Binder design against a KTSC domain-containing protein from Enterobacterales

Target sequence: MERRLGRKGGVVDSVDSDGLTRYDLVRRDDGVVVLTFDMPARCKALLYKQGDKYSFRPMLPEEIVGTPHLFAQMLERAGYRVSPVSDILS

Starting binder: QFFFPFRLDPDSPQRYEGQLDGKRKVIVELRPFEKDGRRYILLTITYTDNGRTTTTEELFVEEEAQ

Modelled complex:
């Protein structure tokens, strides 16, 4: 118990010292708690669902979720536009 | 999911690696160059799945309104 957040102690002590709050993910159709996790006040995270299995992954501040096309969007915001490849072919 | 710096550097080649679906390796490359007085960036996305590689490319040109 006291080491589930790395040391000792009661749940309240761990939450207070680390700024983590415990949450339950509840499926509203039947009220089942499908996952329990700890999370700081400001955090992004990924929730994965495979059938009836759920997992939770906190994100580092520098991590970004997206497809490779996110890079195209970033280029457009930086003042670039799509160009025909023929413009540079010899 | 991709792990990359948010800032683009249009003057230097950039390369990012990540994974899709927890299986496929993805490499994203940004290759800047100039031609006929215009600045371009070639965006290359390479997917590798079980040893098989597929590459897509998309060319971008700097807008002159800046």
């Amino acid at each position: 118990m006291e080491r589930r957040l790395g040391r000792k102690g009661g749940v309240v002590d761990s939450v207070d010292s680390d700024g983590l709050t415990r949450y339950d993910l509840v499926r509203r159709d039947d009220g089942v708690v499908v996952l329990t996790f700890d999370m700081p006040a400001r955090c992004k995270a990924l929730l994965y669902k495979q059938g009836d299995k759920y997992s939770f992954r906190p994100m580092l501040p520098e991590e970004i979720v997206g497809t490779p096309h996110l890079f195209a969007q970033m280029l457009e915001r930086a003042g670039y536009r799509v160009s025909p490849v023929s413009d540079i072919l010899s | 999911q991709f792990f990359f710096p948010f800032r683009l550097d249009p003057d230097s080649p950039q390369r990012y690696e990540g994974q899709l679906d927890g299986k496929r390796k993805v490499i994203v490359e940004l290759r800047p160059f100039e031609k006929d007085g215009r600045r371009y960036i070639l965006l290359t996305i390479t997917y590798t799945d079980n040893g098989r590689t597929t590459t897509t490319e998309e060319l971008f040109v700097e807008e002159e309104a800046q």

All structures here are computed rather than measured, and each effect on binding reflects how a predictive model rates the interface.

1. With L43->E, the modelled interface is essentially unchanged, and the starting design remains the current lead. L43, on binder strand 4, rests against target helix residues F71 and A72, whereas glutamate only grazes these and target P68. The leucine contacts apparently contribute little in this pose.

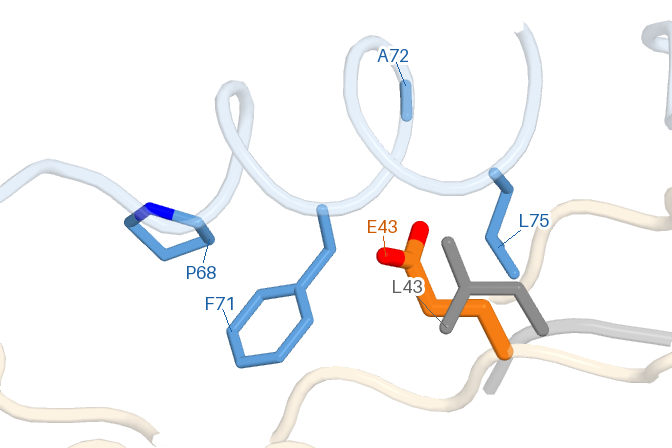
L43->E beside target P68, F71, A72 and L75, with the old side chain gray, the new one orange and target residues blue. Here and below, any dashes link polar atoms that lie close in one sampled model; the description keeps to bonds found in a majority of the models.

2. L43->R improves the modelled interface greatly and becomes the current lead. Arginine lies against target P68 and F71 and hydrogen-bonds to the P68 backbone. The pose shifts: binder F3 gains target V65, G66 and T67, while binder Y16 and V28 leave F71 and binder Y47 leaves P68. Arginine's long aliphatic stem and polar tip may favor this new seating.

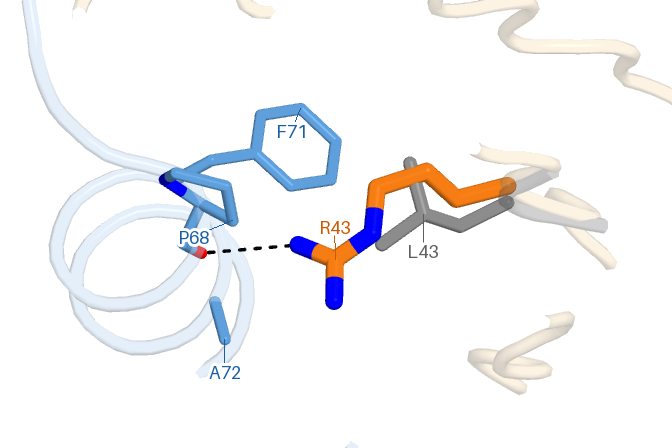
L43->R near target P68, F71 and A72, with the old binder overlaid on the new pose.

3. After F6->H, the modelled interface deteriorates sharply, and the change is dropped. In the current lead, F6 on strand 1 pairs its backbone with target I64 and contacts target I64, G66, F71 and M74. The variant cannot be placed reliably, suggesting that histidine is too polar for this largely hydrophobic patch.

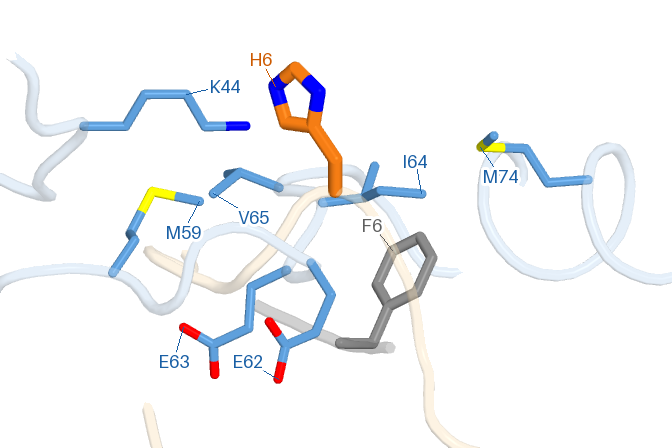
F6->H overlaid on the earlier pose, near target I64, V65 and M74.

4. I41->V with R43->Q makes the modelled interface deteriorate severely, so neither is kept. On strand 4, valine retains the contacts with target L75 and Y80, but glutamine loses the hydrogen bond to target P68 and only skims the helix. The pose moves, with binder F3 leaving target V65 through T67 and binder Y16 and V28 returning to target F71. This partial reversal points toward position 43, though the changes are not separated.

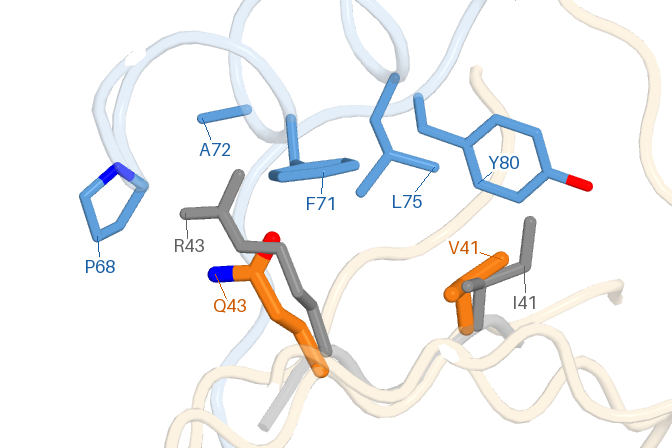
I41->V and R43->Q near target P68, F71, L75 and Y80, with the old binder overlaid on the new pose.

5. F6->T and I41->M come together, and the modelled interface deteriorates greatly. The current lead stands. With no dependable pose, the new contacts are unknown. Threonine is plausibly too small to cover target I64, F71 and M74, but methionine could also disturb the fit at target L75 and Y80.

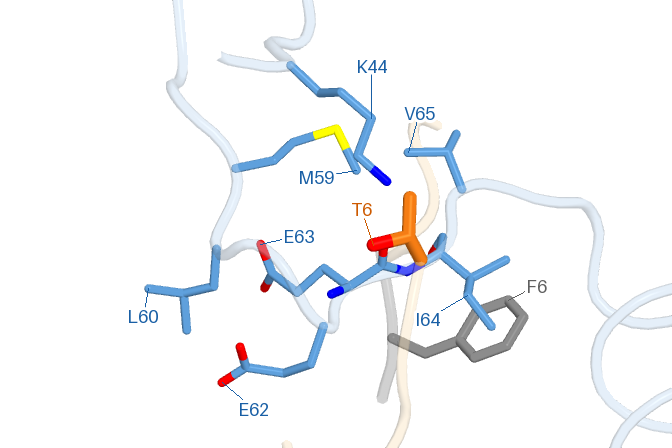
F6->T overlaid on the earlier pose, near target E63, I64 and V65.

6. P5->I leaves the modelled interface about level and is not carried forward. Proline on strand 1 touches target L46, while isoleucine touches target E63 instead, apparently an even trade.

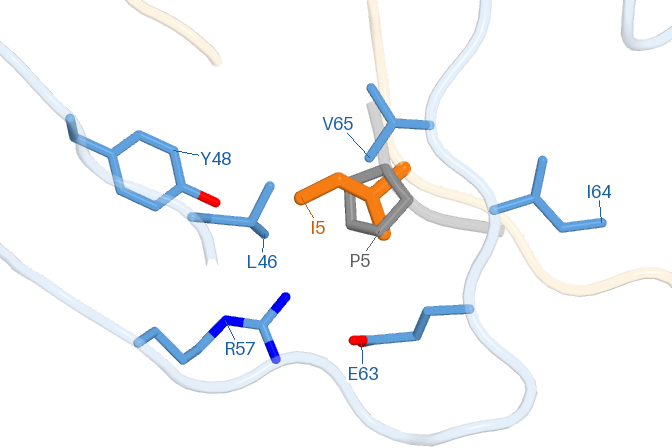
P5->I among target L46, R57 and E63.

7. Under F6->W and G22->H, the modelled interface deteriorates steeply, and both are discarded. Binder G22 is a loop residue with no persistent target contact, and the variant has no trustworthy placement. Tryptophan may be too bulky for the site at target I64, F71 and M74, or losing glycine may strain the loop.

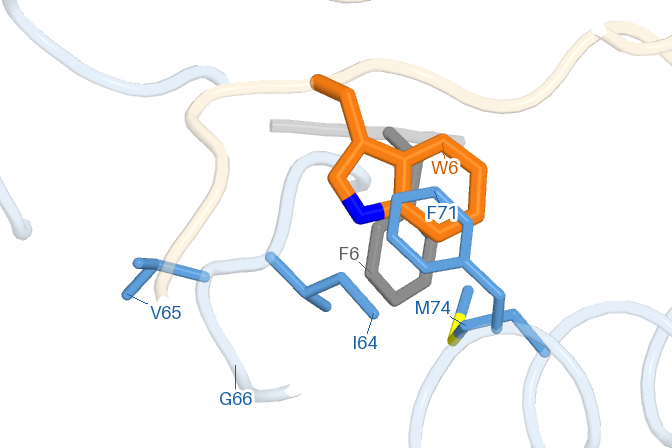
F6->W beside target I64, G66, F71 and M74.

8. With I45->L, the modelled interface holds steady, and the current lead keeps isoleucine. Either side chain reaches from strand 4 to target P68, so this hydrophobic contact seems to tolerate different branching.

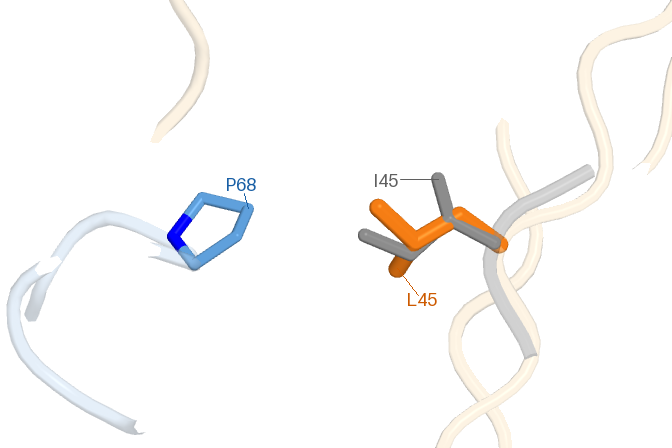
I45->L next to target P68.

9. G18->E and E58->Q together improve the modelled interface, making this variant the current lead. On strand 2, glutamate reaches target Y48, where glycine has no stable contact. On strand 5, glutamine keeps the contact with target V82. The added contact could help, as could removing a charge beside a hydrophobic residue, but their shares are unknown.

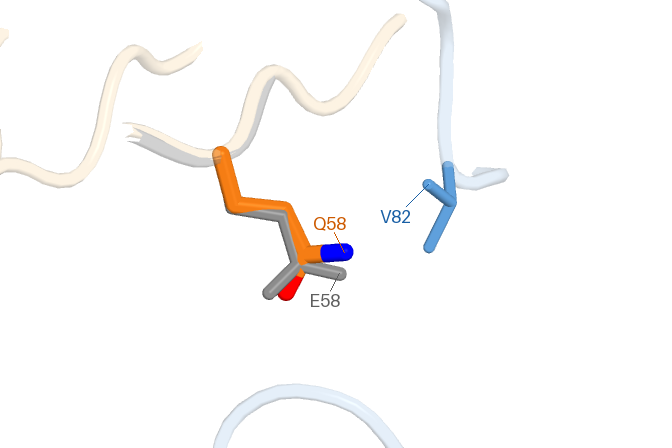
E58->Q next to target V82.

10. S12->I with I41->V makes no appreciable difference to the modelled interface, and neither is adopted. Binder loop position 12 has no lasting target contact in either form. Valine still meets target L75 and Y80, and binder P10 gains L75, so the smaller side chain appears adequate here.

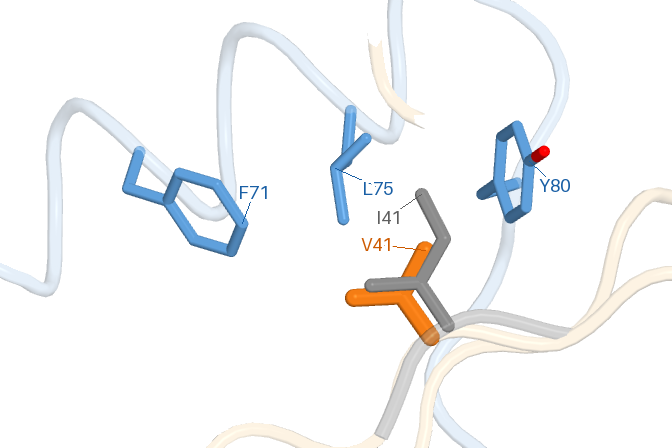
I41->V near target F71, L75 and Y80.

11. When L30->F accompanies F60->L, the modelled interface deteriorates, and the current lead is retained. Position 30 on strand 3 still touches target F71, and position 60 on strand 5 still touches target F71, A72, L75, Y80 and V82. Elsewhere, binder F3 loses target V65, binder F4 loses target F71, and binder F6 trades target M74 for L70. Redistributing bulk around F71 may unsettle the binder's N-terminal segment, with either change potentially responsible.

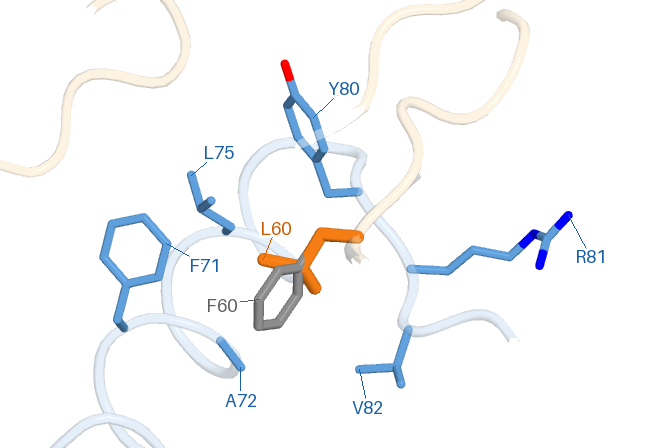
F60->L among target F71, A72, L75, Y80 and V82.

12. R43->W causes the modelled interface to deteriorate and is set aside. Tryptophan keeps contact with target P68 and F71 but lacks the hydrogen bond, and binder F60 loses F71. The broad, rigid ring may interfere with neighboring packing.

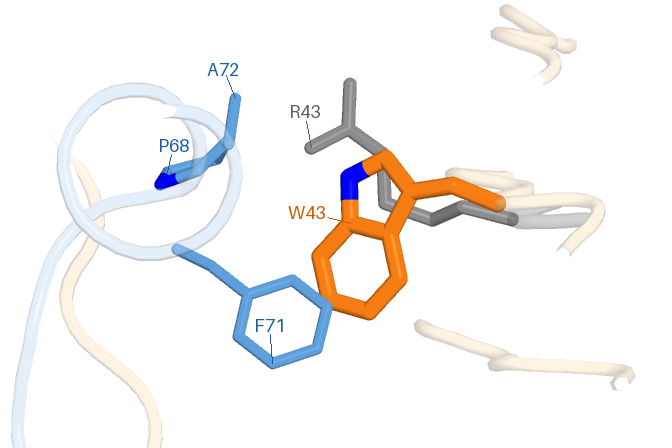
R43->W beside target P68, F71 and A72.

13. With P5->R and K35->M, the modelled interface deteriorates drastically, so both are dropped. Binder position 5 gives up target L46 and brings a positive charge close to target R57. Methionine on strand 3 preserves lysine's contact with target I88. Charge repulsion is a plausible cause, although neither change is tested alone.

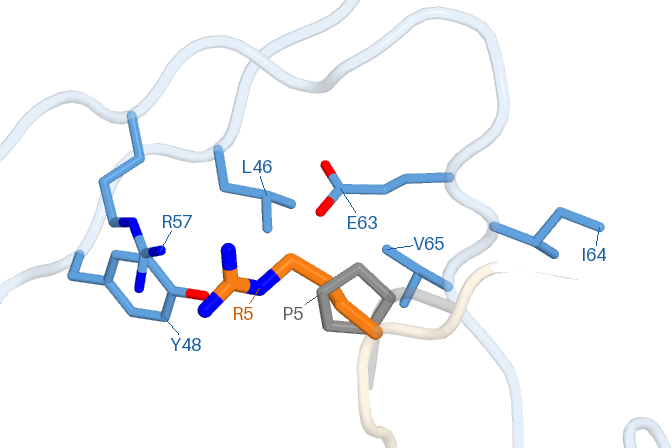
P5->R near target L46, R57 and E63.

14. I41->V plus E57->Q leaves the modelled interface much as it is, and the current lead stays. Valine holds target L75 but here loses target Y80. Position 57 on strand 5 only brushes target V85, charged or not, which may explain the muted response.

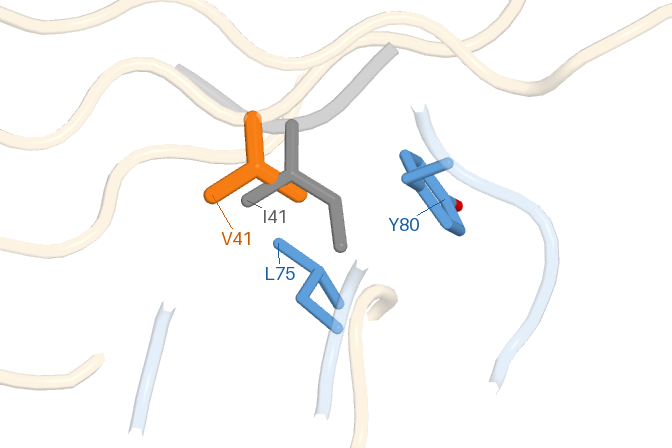
I41->V beside target L75 and Y80.

15. R43->M is paired with E57->Q, and the modelled interface improves, giving a new current lead. Methionine keeps target P68 and F71 without arginine's hydrogen bond, while binder Q57 remains marginal to target V85. Binder K35 gains a hydrogen bond to the target S90 backbone, binder E63 gains target Y80, and binder F4 loses target F71. Since variant 14 also carries E57->Q with little effect, methionine is the likelier contributor, though it is not isolated. A long, flexible, hydrophobic side chain may matter more here than the hydrogen bond.

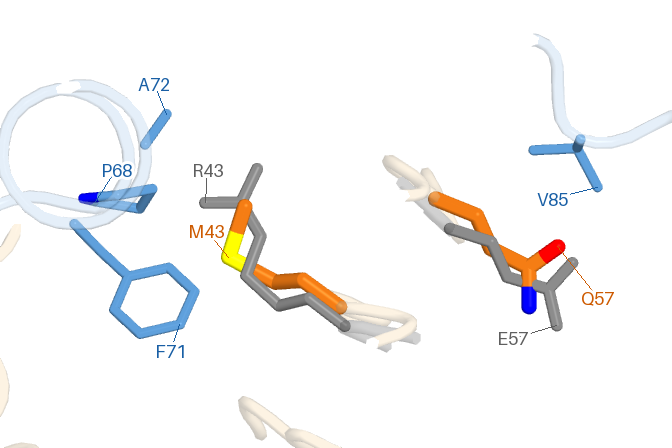
R43->M and E57->Q with target P68, F71, A72 and V85.

16. Following L30->E and D36->N, the modelled interface deteriorates, and neither is retained. Binder loop position 36 has no consistent target contact before or after. Glutamate at 30 still meets target F71, but binder L8 loses that ring, while binder F6 gains target L70. A charge against F71 may be costly to bury, though the loop change could also contribute.

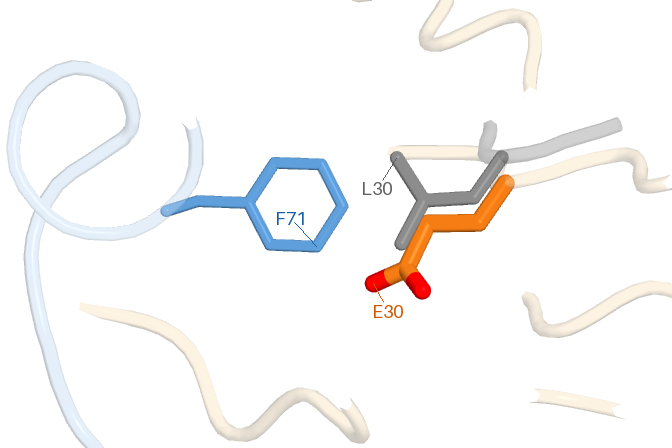
L30->E next to target F71.

The best design overall is variant 15, which carries G18->E, L43->M, E57->Q and E58->Q relative to the start. Its modelled interface is greatly improved over the starting one and is predicted with confidence.

Final binder: QFFFPFRLDPDSPQRYEEQLDGKRKVIVELRPFEKDGRRYILMTITYTDNGRTTTTQQLFVEEEAQ

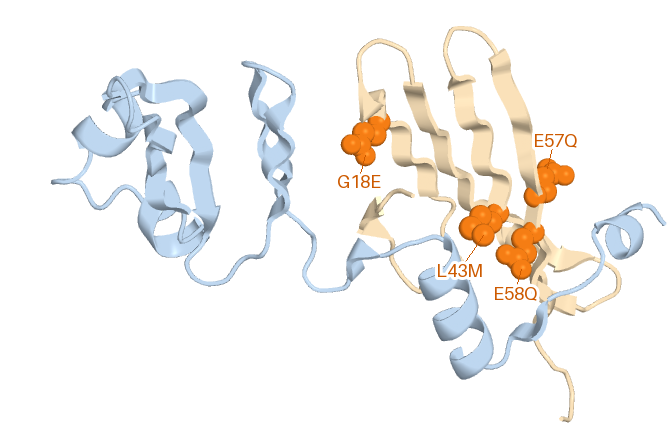
The final complex, with the target pale blue, the binder pale orange and side chains that differ from the start as orange spheres.

The predictions favor a binder that covers the target's hydrophobic helix face at P68, F71, M74 and L75 and pairs backbones on either side. Binder F4 and F6 hydrogen-bond to target G66 and I64, while binder L59, V61 and E63 pair with target S83, R81 and G79. Against the helix, the favored binder residues are phenylalanine at 6 and 60, leucine at 30, and a long, flexible side chain at 43, with methionine in the best design and arginine next. Binder positions 41 and 45 appear to tolerate similar branched aliphatic residues. Glutamate at 18, by target Y48, and glutamine at 58, by target V82, are favored as a pair.

On the binder, the predictions argue directly against histidine at 6 and tryptophan at 43. With less certainty, because the changes come in pairs, they also disfavor threonine or tryptophan at 6, glutamine at 43, exchanging the residues at 30 and 60, a positive charge at 5 near target R57, and a negative charge at 30 against target F71.